# A nanobody against a phosphotransferase EIIB domain

The surface this nanobody covers combines an exposed β-strand edge with the face of a neighboring helix. It belongs to a phosphotransferase system EIIB component type 2/3 domain-containing protein from Bacilli. The structures and outcomes here all come from prediction, with nothing measured in a lab.

Target: MKRKRIYVCCGTGIATSTVIVKKVSEFLDENNVQYDISQYIVSDIPSKVANKKPDVVISSTTISSDLGDVPVVLGRSFLTGIGKDKTKQEIREILGF

Starting nanobody: QVQLQESGGGLVQAGGSLRLSCAASGRTDNLLVMGWFRQAPGKEREFVAAVVEVLGRTYYADSVKGRFTISRDNAKNTVFLQMNSLKPEDTAVYYCAGSHTYTNPEREENYDYWGKGTQVTVSS

Numbering runs sequentially along each chain, without an antibody scheme. Each variant is built on the running best and compared with it.

## CDR3 along the strand

H100N, in CDR3, weakens predicted binding. Both residues make a backbone hydrogen bond with target Q39 and rest against Y40, so the contacts don't explain the drop.

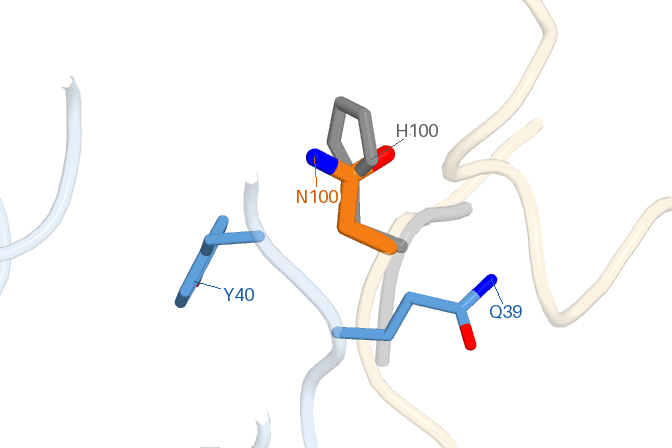
H100N beside target Q39 and Y40, with the old side chain gray, the new one orange and target residues blue. Dashes in these pictures mark polar contacts in a single prediction; the text counts only contacts that most of the models share.

With T101I, next door, predicted affinity falls sharply. Threonine lies against target D36 and S38 and hydrogen-bonds to S38, while the variant cannot be placed reliably. Isoleucine has no hydroxyl, which may make it a poor match for this polar spot.

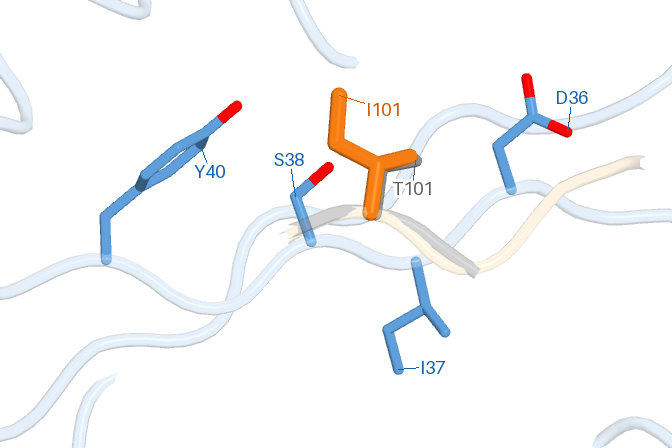
T101I, overlaid on the earlier design's pose, with target D36, I37, S38 and Y40.

## CDR1 and the CDR3 periphery

R27K, in CDR1, ranks far worse. Arginine leans on target I41, and with lysine the pose becomes uncertain. Since the charge is preserved, arginine's reach or flat tip may matter.

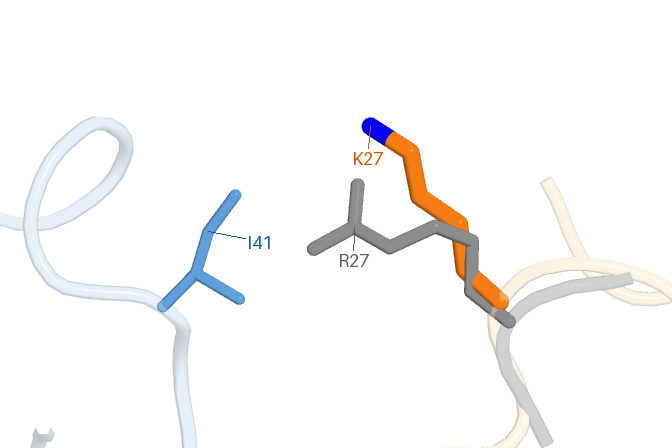
R27K, overlaid on the earlier design's pose, with target I41.

Predicted binding is stronger with N30Y, also in CDR1. Asparagine touches target I14, whereas tyrosine spreads across Q39, Y40 and I41. The added nonpolar contact seems to outweigh the loss of binder D29's backbone hydrogen bond to target Q39. N30Y joins the running best.

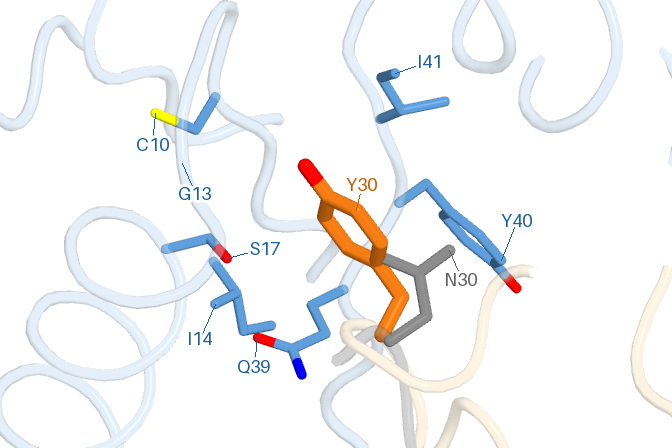
N30Y among target residues including I14, Q39, Y40 and I41.

N104D, in CDR3, leaves predicted affinity about level. Asparagine only grazes target R3, and aspartate finds no lasting partner, so the new charge apparently goes unused. N104 stays.

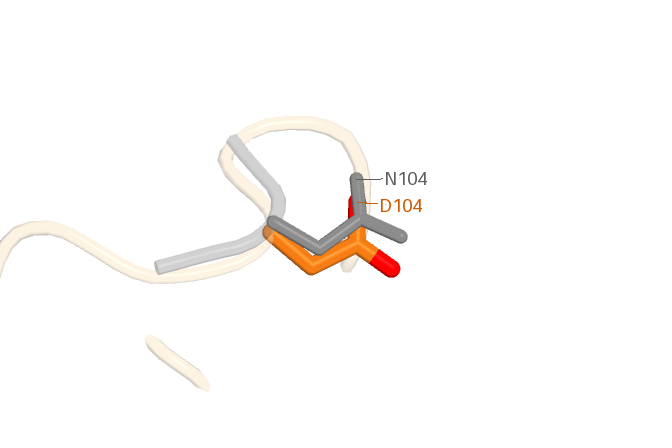
N104D, with no target residue near enough to draw.

## CDR2 on the helix

V54T ranks worse. Both side chains meet target T18 and have similar shapes, but threonine swaps a methyl for a hydroxyl. That suggests a preference for a nonpolar group here.

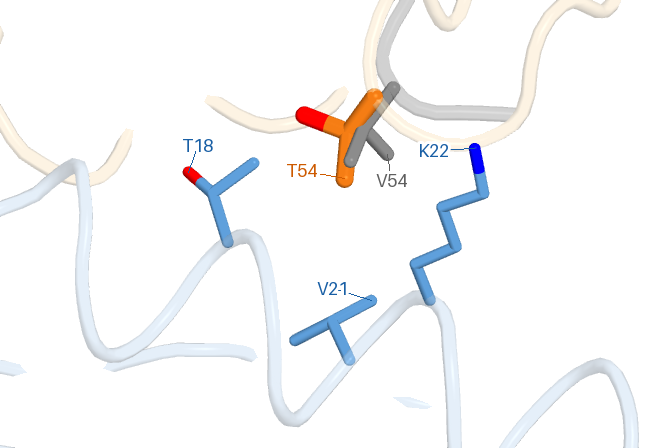
V54T facing target T18, V21 and K22.

Predicted binding is much weaker with V54L. The T18 contact persists, so the contacts offer no clear cause. Together, these variants hint that valine's compact shape matters along with its hydrophobicity.

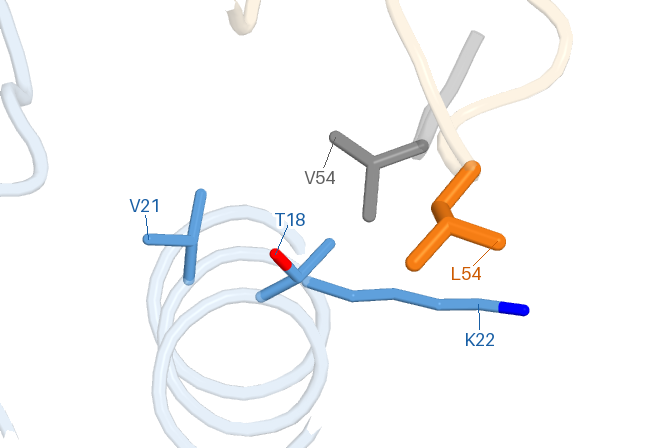
V54L facing target T18, V21 and K22.

## Both ends of the strand

Y30V makes little difference to the ranking. Valine trades tyrosine's contacts with target Q39, Y40 and I41 for I14, and binder D29 regains its backbone hydrogen bond to Q39. The arrangements appear comparable at this stage, and tyrosine stays.

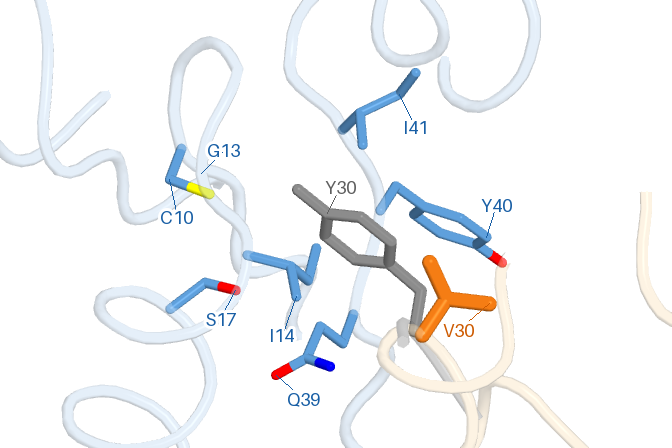
Y30V among target residues including I14, Q39, Y40 and I41.

Predicted affinity rises with T103G in CDR3. Threonine hydrogen-bonds to target R3 and touches D36, while glycine merely brushes R3, Y35 and D36. However, binder Y102 now reaches target Y35. Removing a side chain may let the loop settle in its neighbor's favor, and the mutation is kept.

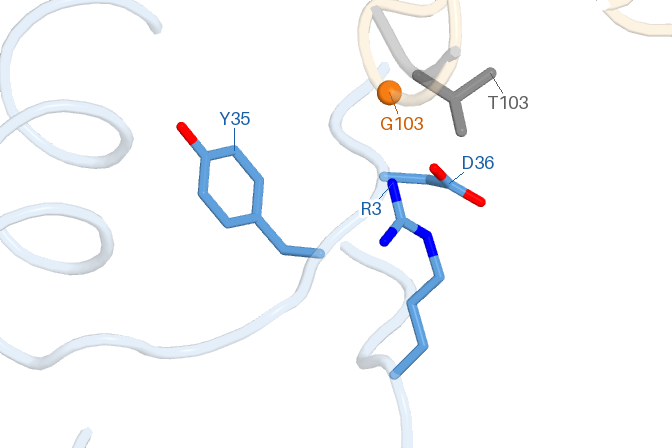
T103G near target R3, Y35 and D36.

H100E ranks better. Histidine's hydrogen bonding to the target Q39 backbone and its packing against Y40 give way to a hydrogen bond with Y40 and a salt bridge with K48. Binder Y30 also gains hydrogen bonds to target D44 and the I41 backbone, although binder L32 loses target V21. An acid plausibly suits the nearby lysine, and E100 enters the running best.

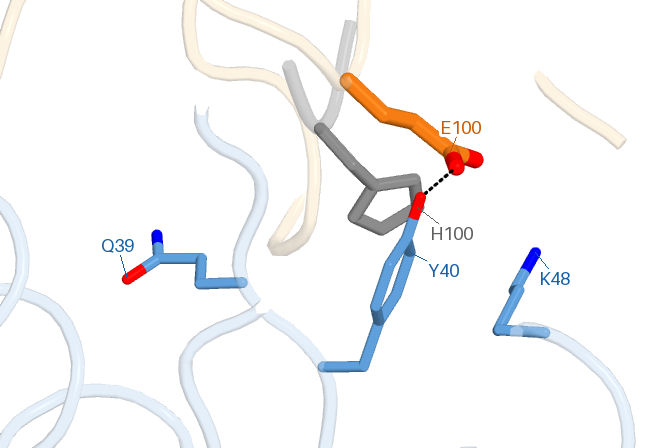
H100E with target Q39, Y40 and K48.

Y102W, in CDR3, makes predicted binding much weaker. Tryptophan keeps the packing and backbone hydrogen bond with target I37, but hydrogen-bonds to Y35 where tyrosine lay against it. Binder R107 also comes close to target R3, pairing like charges. The larger ring may be displacing the loop.

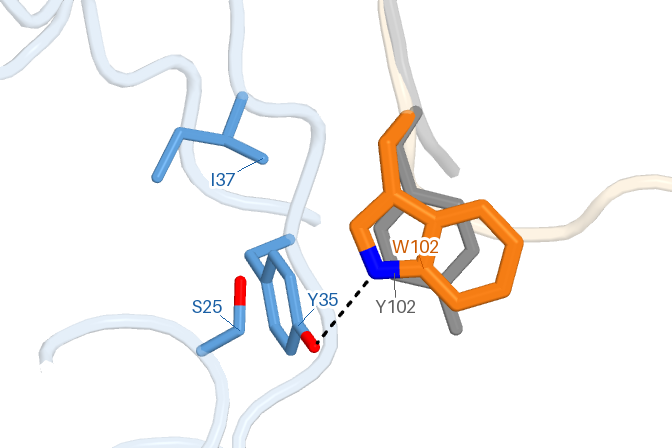
Y102W with target S25, Y35 and I37.

With Y30G, predicted affinity falls steeply. Tyrosine by now touches target I14, Y40 and I41 and hydrogen-bonds to D44 and the I41 backbone. Glycine offers only a backbone hydrogen bond to Q39. Binder E100 exchanges its bond to target Y40 for a backbone bond with Q39, and binder L32 recovers target V21. Given valine's earlier showing, position 30 probably needs nonpolar bulk, though not necessarily a ring.

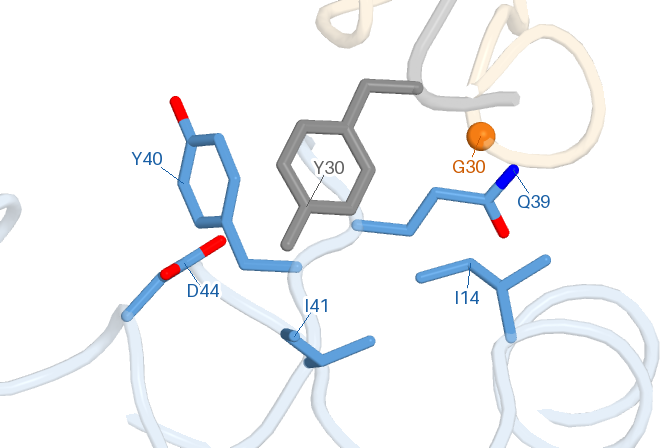
Y30G with target I14, Q39, Y40, I41 and D44.

## The middle of the strand and its neighbors

T101E ranks worse. Glutamate forms salt bridges with target R5 and K52, but loses the S38 hydrogen bond and sits beside negatively charged D36. Both replacements at this position remove the hydroxyl, suggesting that it is worth more than these new ion pairs.

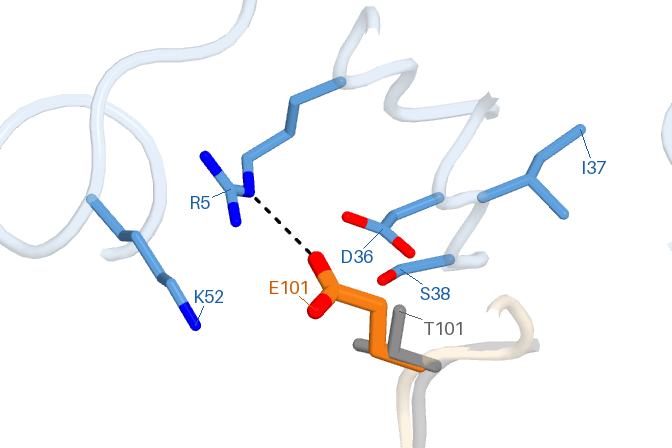
T101E with target R5, D36, I37, S38 and K52.

Predicted binding is stronger with L32M+E100D+P105V. In CDR1, flexible methionine keeps leucine's contacts with target S38 and Q39 and adds the nonpolar V21 and I37. In CDR3, the shorter aspartate gives up the Y40 hydrogen bond and K48 salt bridge, only skimming I37, S38 and Q39. Position 105 has no persistent target contact before or after. All three mutations carry forward, and none can be credited individually.

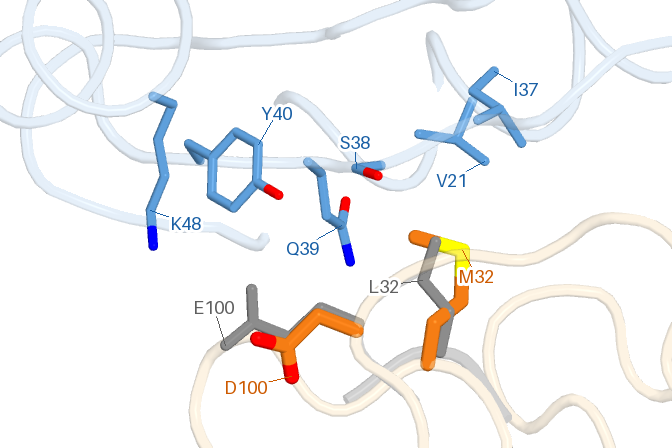
L32M+E100D with target V21, I37, S38, Q39, Y40 and K48.

D100Y ranks far worse. Tyrosine replaces aspartate's glancing contacts with a backbone hydrogen bond to target Q39 and packing against Y40, much as histidine had. Meanwhile, binder Y30 loses its hydrogen bond to the target I41 backbone and its hold on D44. An acid at 100 may therefore matter partly by letting CDR1 sit well.

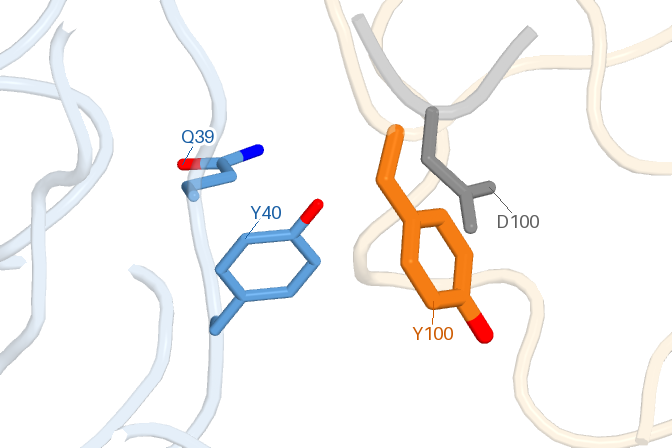
D100Y beside target Q39 and Y40.

Y102A brings a large fall in predicted affinity. The backbone hydrogen bond with target I37 survives, but packing against Y35 and I37 disappears, as does a salt bridge that binder R27 now makes with target D44. With tryptophan also faring poorly, the site seems to need a ring of about tyrosine's size.

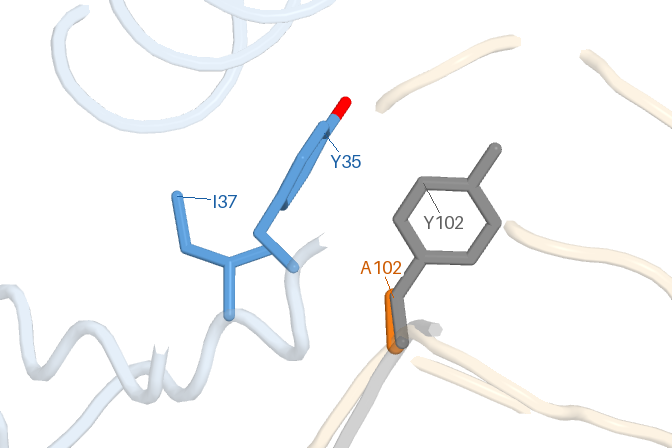
Y102A with target Y35 and I37.

## What this surface wants

The best design overall carries N30Y+L32M+H100D+T103G+P105V. It ranks far better than the start, and its interface is predicted with confidence.

Final nanobody: QVQLQESGGGLVQAGGSLRLSCAASGRTDYLMVMGWFRQAPGKEREFVAAVVEVLGRTYYADSVKGRFTISRDNAKNTVFLQMNSLKPEDTAVYYCAGSDTYGNVEREENYDYWGKGTQVTVSS

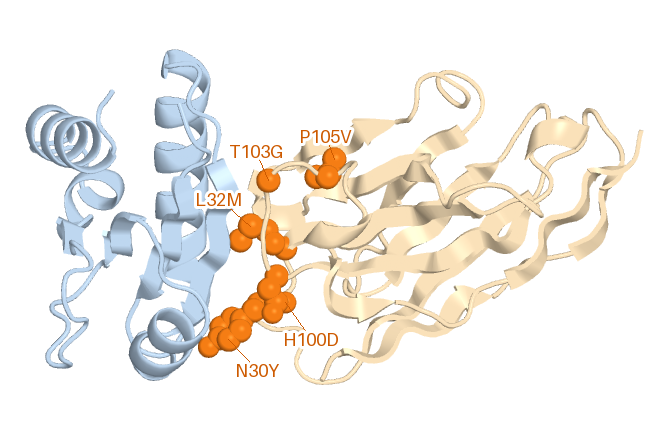
The final complex, with the target pale blue, the binder pale orange and side chains that differ from the start as orange spheres.

Along the strand, the predictions favor a small hydroxyl side chain at binder 101 for target S38, and tyrosine at 102, pairing with the I37 backbone and covering Y35 and I37. Around them, they favor glycine at 103 and an acid at 100, even without a salt bridge.

In CDR1, they favor arginine at 27, which ends up paired with target D44, and a substantial side chain at 30, where tyrosine reaches I14, Y40, I41 and D44. Binder M32 spans helix and strand, though it was tested only alongside other mutations.

On the target helix, they favor compact, nonpolar valine at binder 54 against T18 and V21. Binder L55 contacts target K22 and S25, and binder R57 pairs with target D29, but neither was varied.

The predictions argue against lysine at 27, glycine at 30, polarity or extra length at 54, asparagine or tyrosine at 100, losing the hydroxyl at 101, and either enlarging or removing the ring at 102.